User: My target is a bacterial DUF1398 domain-containing protein.

Target sequence: MFCLEDITRIHDELGSADTLPEYLRALRDIGVRHYDSFITDGHSEYHSVDGRTLASDPAHSTFPVGDTCDRDAVLAYMTLVEQGGVGYEQMSQRLAELGMEKWTFDTVDLTITYSDKTGRALLSEQVGPTTR

Starting minibinder: MSEEELERLRRRAEEYRREVRALLALADLYPEPSEEREEWERRLEEVRRAYRAALREVEEAEEELAQ

Predicted starting complex, target first:
Amino acid sequence: MFCLEDITRIHDELGSADTLPEYLRALRDIGVRHYDSFITDGHSEYHSVDGRTLASDPAHSTFPVGDTCDRDAVLAYMTLVEQGGVGYEQMSQRLAELGMEKWTFDTVDLTITYSDKTGRALLSEQVGPTTR
Amino acid sequence: MSEEELERLRRRAEEYRREVRALLALADLYPEPSEEREEWERRLEEVRRAYRAALREVEEAEEELAQ
């Protein structure tokens, strides 16, 4: 069973220039099946292939997540975020107001899924080439 | 300017967009001020700048082909 120290070590070894697909593959190799990153406070939940869960500490103070979610508004906001001018906490606060609950990262399929509080997938996309 | 060159520029812009998204997805690994957080922020802004420049190149090429 992996621990938070194993995850931190993987992150440190990859460096800032490395890509999300490489990180997800390294997580898969230590037994992480998928993980959720929660918008409300920035904590993550790492789910092992054998069904156990490991939670990280919150990264920031709580932003309440809206009970309804306008998918098009979330996607439009992400277009702005991609081009700059938005800090991490500002992005998290706005996404929470728009009703986005979490990103889910799949270490086998190499996907990110954006989800609202009901578990509805707002967007799912490949995070790197489909072949190694 | 050729259609092939325009498509190359579009692919490069898309690669930068994906890199920005990948860096944003890793934000939670840097939960507090640190040297690693500062380096991540510098890299994110660098890639955002490259993405905006790539978008301008695509826009300019599209305008040229439209003439």

Where does the binder sit?

Expert: Its first helix lies across target helices and strands, meeting hydrophobic residues such as Leu20 and Phe105 and the acidic Glu82 and Glu125. Its second helix reaches the target around Gln83 and Tyr88. All structures and binding outcomes here are predictions, with no measurements behind them.

User: Does R43N+R48N weaken predicted binding?

Expert: Both edits are in helix 2, where Arg43 grazes target Ser16 and Ala17, and Arg48 hydrogen-bonds to the target backbone at Val81 and Val86. Yes, predicted binding weakens. Binder Asn43 makes no lasting contact, and Asn48 bonds to target Glu82's backbone instead. Shorter reach may matter, but the edits aren't separated. The starting design remains the template, the best design so far.

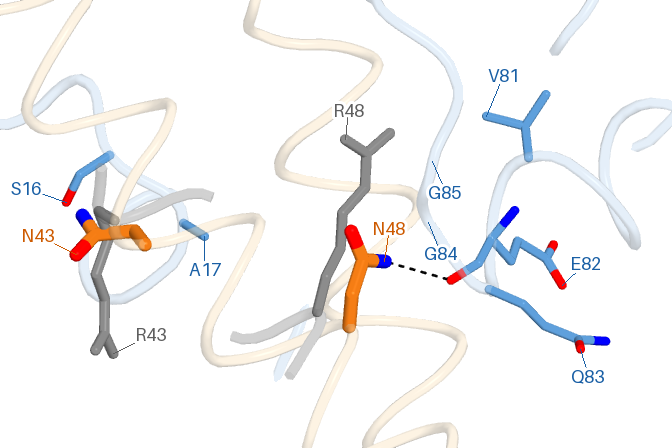
R43N+R48N near target Ser16, Ala17, Val81 and Glu82, with old side chains gray, new ones orange and target residues blue. These views use one predicted model apiece and draw its polar contacts as dashes; the discussion ignores those that don't recur across predictions.

User: I'm deciding whether to order the L23Y variant. Is it predicted to bind better or worse than the template?

Expert: Binder Leu23, in helix 1, has no consistent target contact. Neither; predicted binding is about the same. The tyrosine rests against target Ala17, apparently for little net benefit, so the template stays.

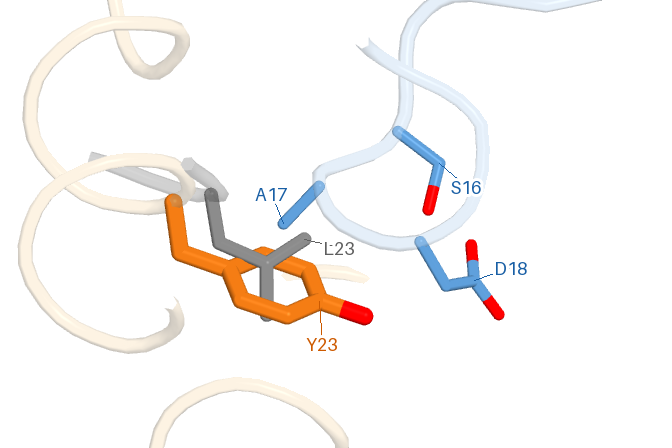
L23Y beside target Ser16, Ala17 and Asp18.

User: Is L24R an upgrade?

Expert: Binder Leu24, in helix 1, sits against target Val81. No, it's a predicted downgrade. The arginine touches target Met91 instead, and binder Arg48 loses its bond to target Val86. A charge probably suits this hydrophobic patch poorly.

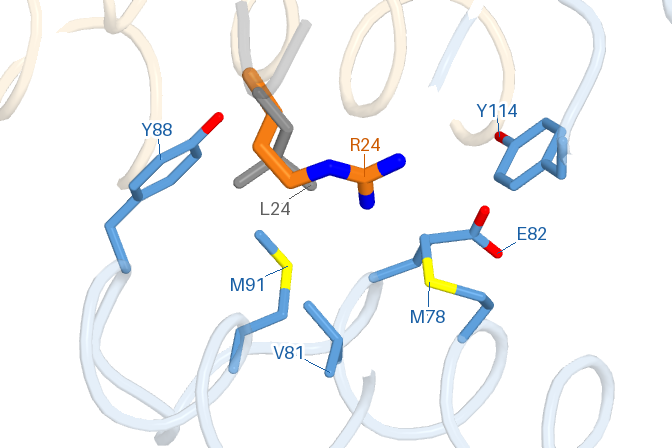
L24R among target Met78, Val81, Tyr88 and Met91.

User: Is L29H expected to weaken binding?

Expert: Binder Leu29 ends helix 1, touching target His11 and Tyr23. No, the edit strengthens predicted binding. Histidine stays against target His11 and adds a hydrogen bond to target Tyr35, whose hydroxyl plausibly favors a polar partner. L29H joins the template.

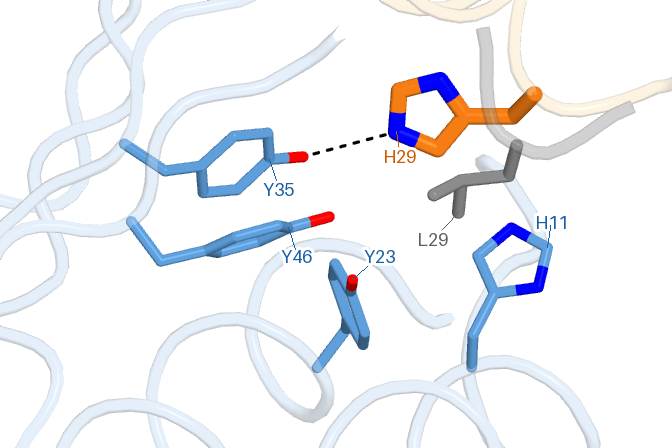
L29H with target His11, Tyr23 and Tyr35.

User: Is D28P+H29L predicted to bind better or worse than this template?

Expert: Binder Asp28, late in helix 1, touches target Gly42 and hydrogen-bonds to target His60, while binder His29 bonds to target Tyr35. Neither; binding is expected to be similar. The proline meets target Tyr88, and the leucine meets target Ile7, Thr8 and His11. That packing may offset the lost hydrogen bonds. Neither edit is kept.

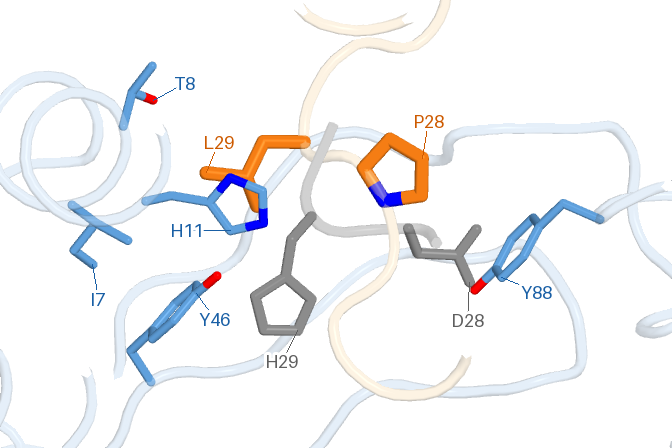
D28P+H29L near target Ile7, Thr8, His11 and Tyr88, with the old binder laid onto the new pose.

User: Is R17D+H29F an upgrade?

Expert: Binder Arg17, in helix 1, touches target Glu82 and forms a salt bridge with target Glu125; binder His29 engages target His11 and Tyr35. No, it's a computed downgrade. The aspartate puts negative charge beside target Glu82. Phenylalanine contacts target His11, Tyr23 and Tyr35, with a backbone hydrogen bond to His11 but no bond to Tyr35. Repulsion and the missing bond could both contribute.

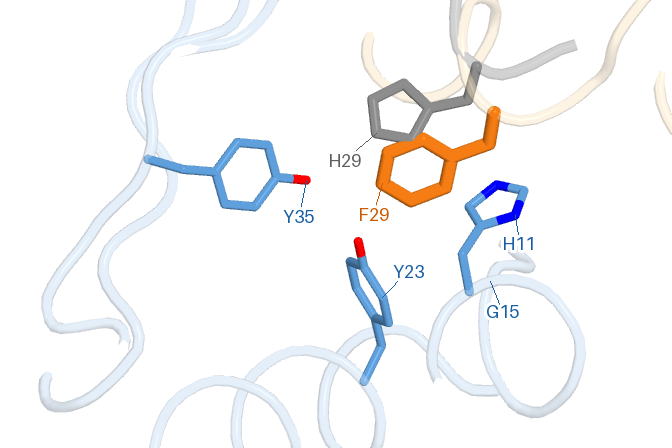
H29F among target His11, Gly15, Tyr23 and Tyr35.

User: Does L24G+A25V weaken modelled binding?

Expert: In helix 1, Leu24 contacts target Val81 and Met91, and Ala25 nestles against target Trp103, Phe105 and Ile112. Yes, it probably does, though the prediction is uncertain. Glycine only skims target Tyr88 and Met91, while valine still meets Trp103 and Phe105 on the target. Lost packing or a less stable helix could be responsible, since both replacements are poorer helix formers. The template stays.

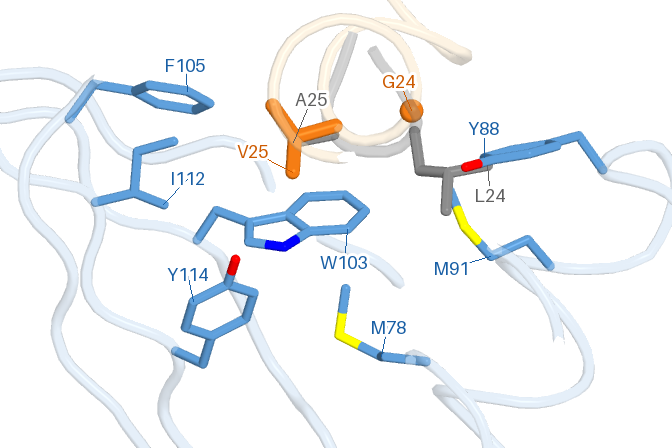
L24G+A25V near target Tyr88, Met91, Trp103 and Phe105.

User: I'm considering ordering L26N+Y30S. Is it expected to bind better or worse?

Expert: Binder Leu26, in helix 1, touches target Ala17 and Phe105. Tyr30, in the binder's loop, lies against target His11 and bonds to target Gly15's backbone. Worse; predicted binding drops. Asparagine makes only glancing contacts and serine holds none. The binder shifts, losing hydrogen bonds to target His60 and Tyr35, so one or both larger residues may help seat it.

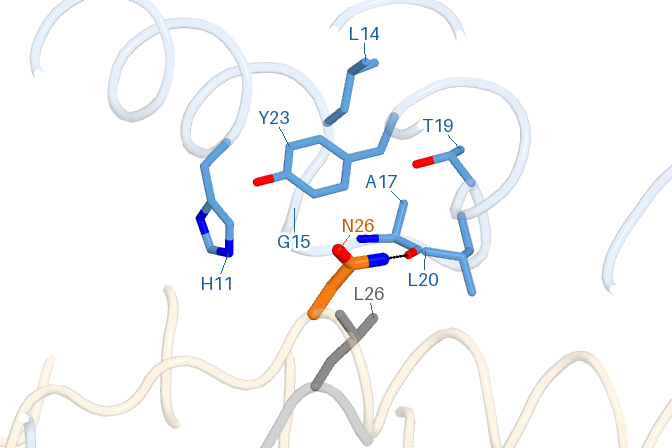
L26N near target His11, Gly15, Leu20 and Tyr23.

User: Is H29F alone an upgrade?

Expert: Binder His29 touches target His11 and hydrogen-bonds to target Tyr35. No, it's modelled as a downgrade. Phenylalanine keeps only the His11 contact, suggesting that a ring without polar atoms can't replace histidine here.

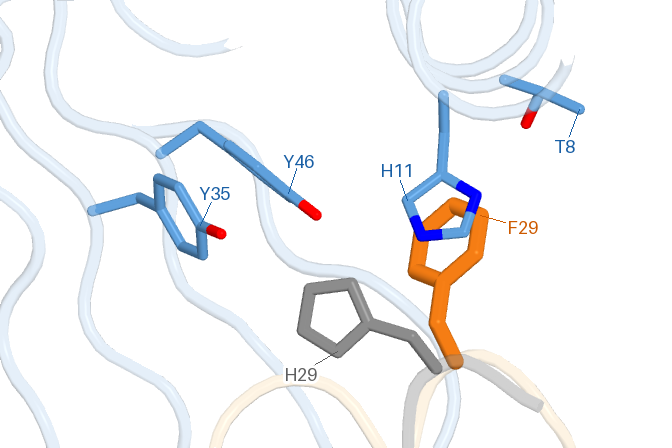
H29F beside target Thr8, His11, Tyr35 and Tyr46.

User: Is R48Q+Y51T expected to weaken binding?

Expert: In helix 2, Arg48 bonds to the target backbone at Val81 and Val86, and Tyr51 leans on target Glu82 and Gln83. No, predicted binding strengthens. Glutamine keeps the Val81 bond, while threonine hardly reaches the target. Elsewhere, binder Glu41 gains a hydrogen bond to target Tyr88, and binder Arg17 trades its salt bridge with target Glu125 for a hydrogen bond to target Thr79. The local contacts don't explain the gain, and neither edit can take sole credit. Both join the template.

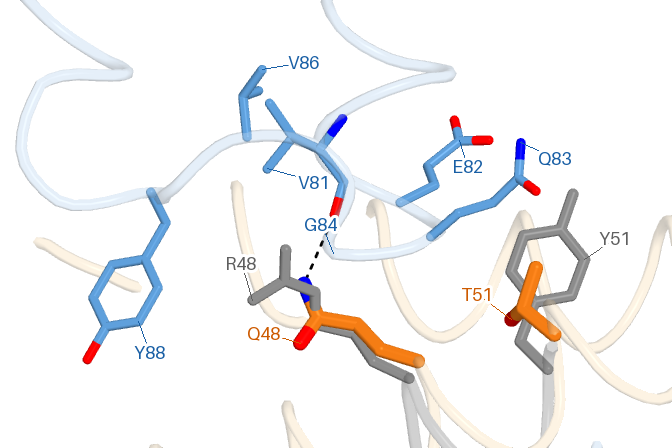
R48Q+Y51T with target Val81, Glu82, Gln83 and Val86.

User: Is the H29Q variant predicted to bind better or worse than the updated template?

Expert: Binder His29 touches target His11, makes a backbone hydrogen bond with it, and bonds to target Tyr35. Neither; computed binding is about the same. Glutamine preserves these interactions, supporting the idea that hydrogen bonding matters more here than a ring. The template keeps histidine.

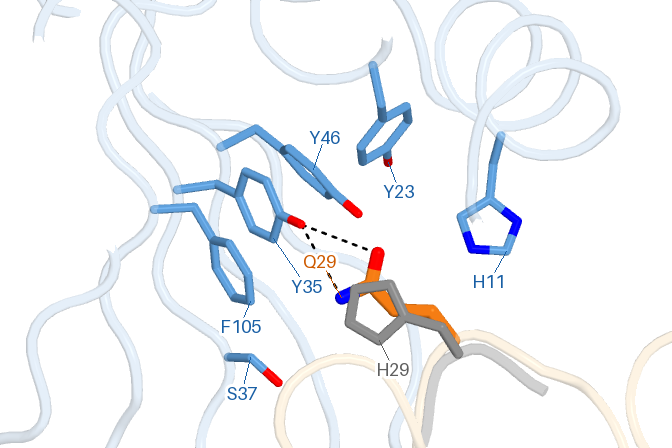
H29Q among target His11, Tyr23 and Tyr35.

User: Is R21N an upgrade?

Expert: Binder Arg21, in helix 1, forms salt bridges with target Glu82 and Glu125 and lies along target Met78 and Leu123. No, it's a large predicted downgrade. Asparagine still touches and hydrogen-bonds to target Glu82 but loses the salt bridges and the other packing. It is probably too short, and lacks the charge, to link these acidic residues.

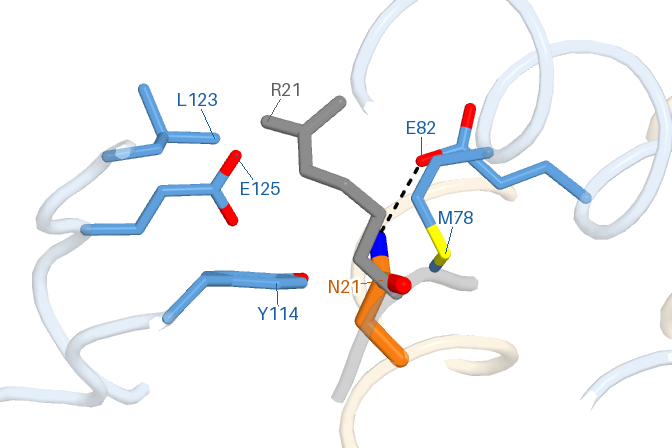
R21N with target Met78, Glu82, Leu123 and Glu125.

User: Does A25L+D28G weaken computed binding?

Expert: Binder Ala25 touches target Trp103; binder Asp28 contacts target Gly42 and Ala59 and bonds to target His60. Yes, predicted binding falls sharply. Leucine reaches target Trp103, Phe105 and Ile112, glycine merely brushes target Gly42, and the binder moves. Leucine may crowd the site, or glycine may remove an anchor and loosen the helix; this variant can't distinguish them.

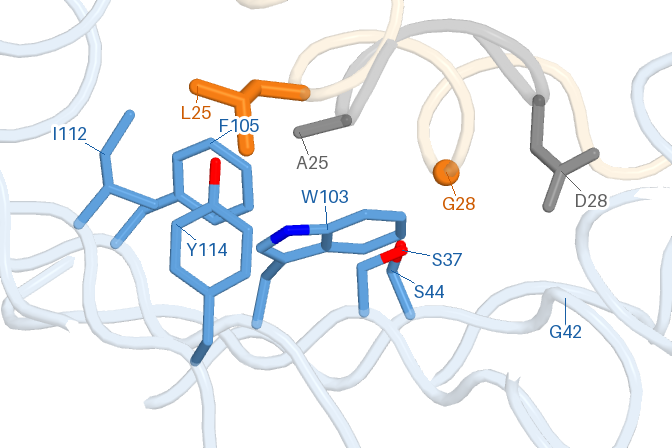
A25L+D28G near target Gly42, Trp103, Phe105 and Ile112.

User: If I order L24Y+R52H, is its expected binding better or worse?

Expert: Binder Leu24 contacts target Val81 and Met91. Binder Arg52, in helix 2, touches target Gln83 and bonds to its backbone. Much worse, by prediction. Tyrosine keeps leucine's partners and adds target Tyr88, while binder Glu41 and Leu44 lose contact with that residue. Histidine still hydrogen-bonds to target Gln83. The bulky tyrosine may displace helix 2 from target Tyr88, though R52H could contribute.

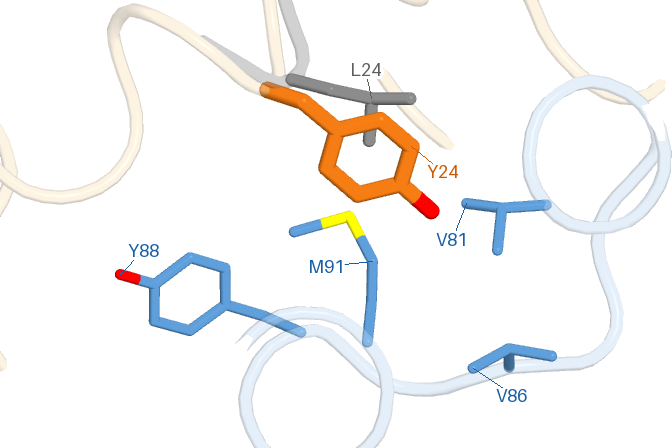
L24Y among target Val81, Val86, Tyr88 and Met91.

User: Is R52K an upgrade?

Expert: Binder Arg52 lies against target Gln83, bonding to its backbone. No, it's more of a sidegrade in the predictions. Lysine keeps the packing without the hydrogen bond, so that bond seems dispensable. Arginine stays.

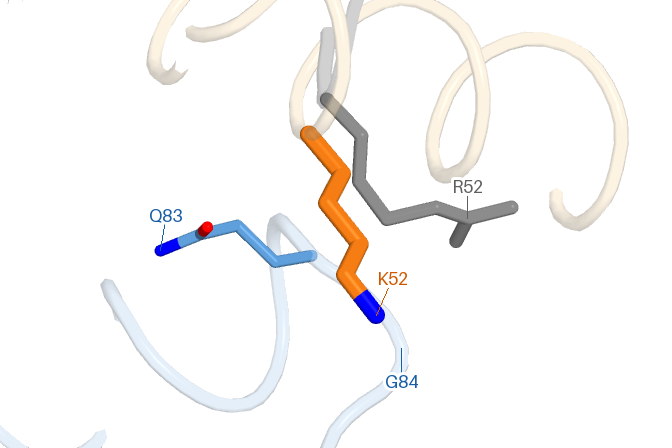
R52K beside target Gln83 and Gly84.

User: Is E41V expected to weaken binding?

Expert: Binder Glu41, in helix 2, hydrogen-bonds to target Tyr88. No, predicted binding looks unaffected. Valine has no persistent target contact, suggesting that the bond adds little, perhaps because water can satisfy the same groups. The edit isn't kept.

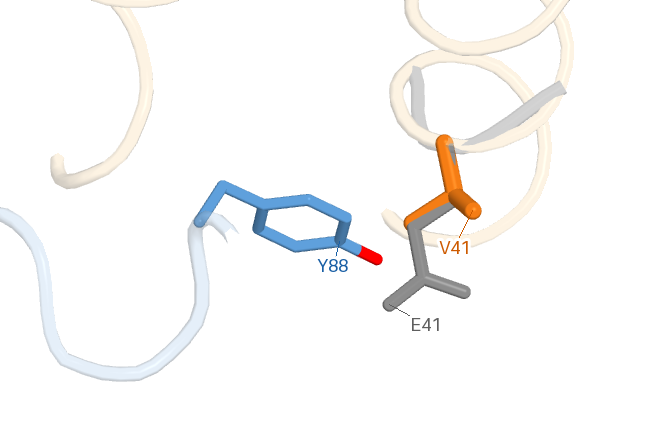
E41V near target Tyr88.

User: Which design is best overall?

Expert: The template carrying L29H+R48Q+Y51T. It is predicted to bind far better than the start, and its interface is modelled with confidence.

Final sequence: MSEEELERLRRRAEEYRREVRALLALADHYPEPSEEREEWERRLEEVQRATRAALREVEEAEEELAQ

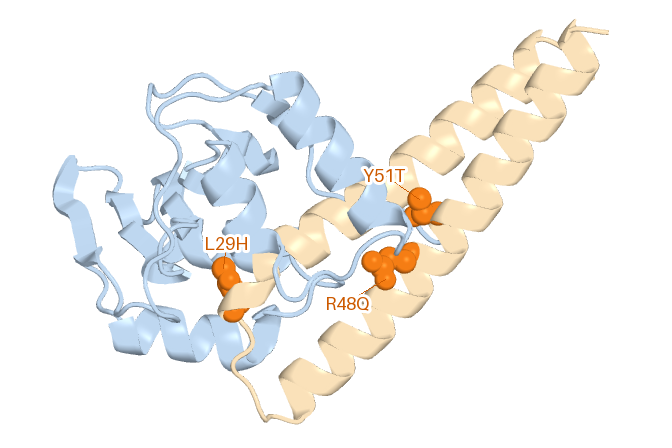
The whole final complex, with the target pale blue, the binder pale orange and the side chains changed by L29H+R48Q+Y51T as orange spheres.

User: What does this target want from a binder?

Expert: The predictions favor an interface carried mainly by binder helix 1. The clearest preference is a long, positive side chain at position 21, reaching target Glu82 and Glu125. Binder position 29 favors histidine or glutamine, either of which can hydrogen-bond to target Tyr35. Phenylalanine does worse there, and leucine keeps pace only alongside D28P.

Binder position 24 favors leucine against target Val81 and Met91, so avoid arginine there. Paired edits suggest, less firmly, keeping binder Arg17, a small Ala25, a hydrophobic Leu26 and the loop's Tyr30. They also caution against negative charge beside target Glu82, glycine at binder position 24 or 28, and extra bulk at 24 or 25.

On helix 2, the predictions favor Gln48, bonded to target Val81's backbone, together with a small Thr51, while binder positions 41 and 52 tolerate valine and lysine respectively. Extra contacts alone don't ensure better predicted binding; each side chain's size and chemistry need to suit its patch of the target.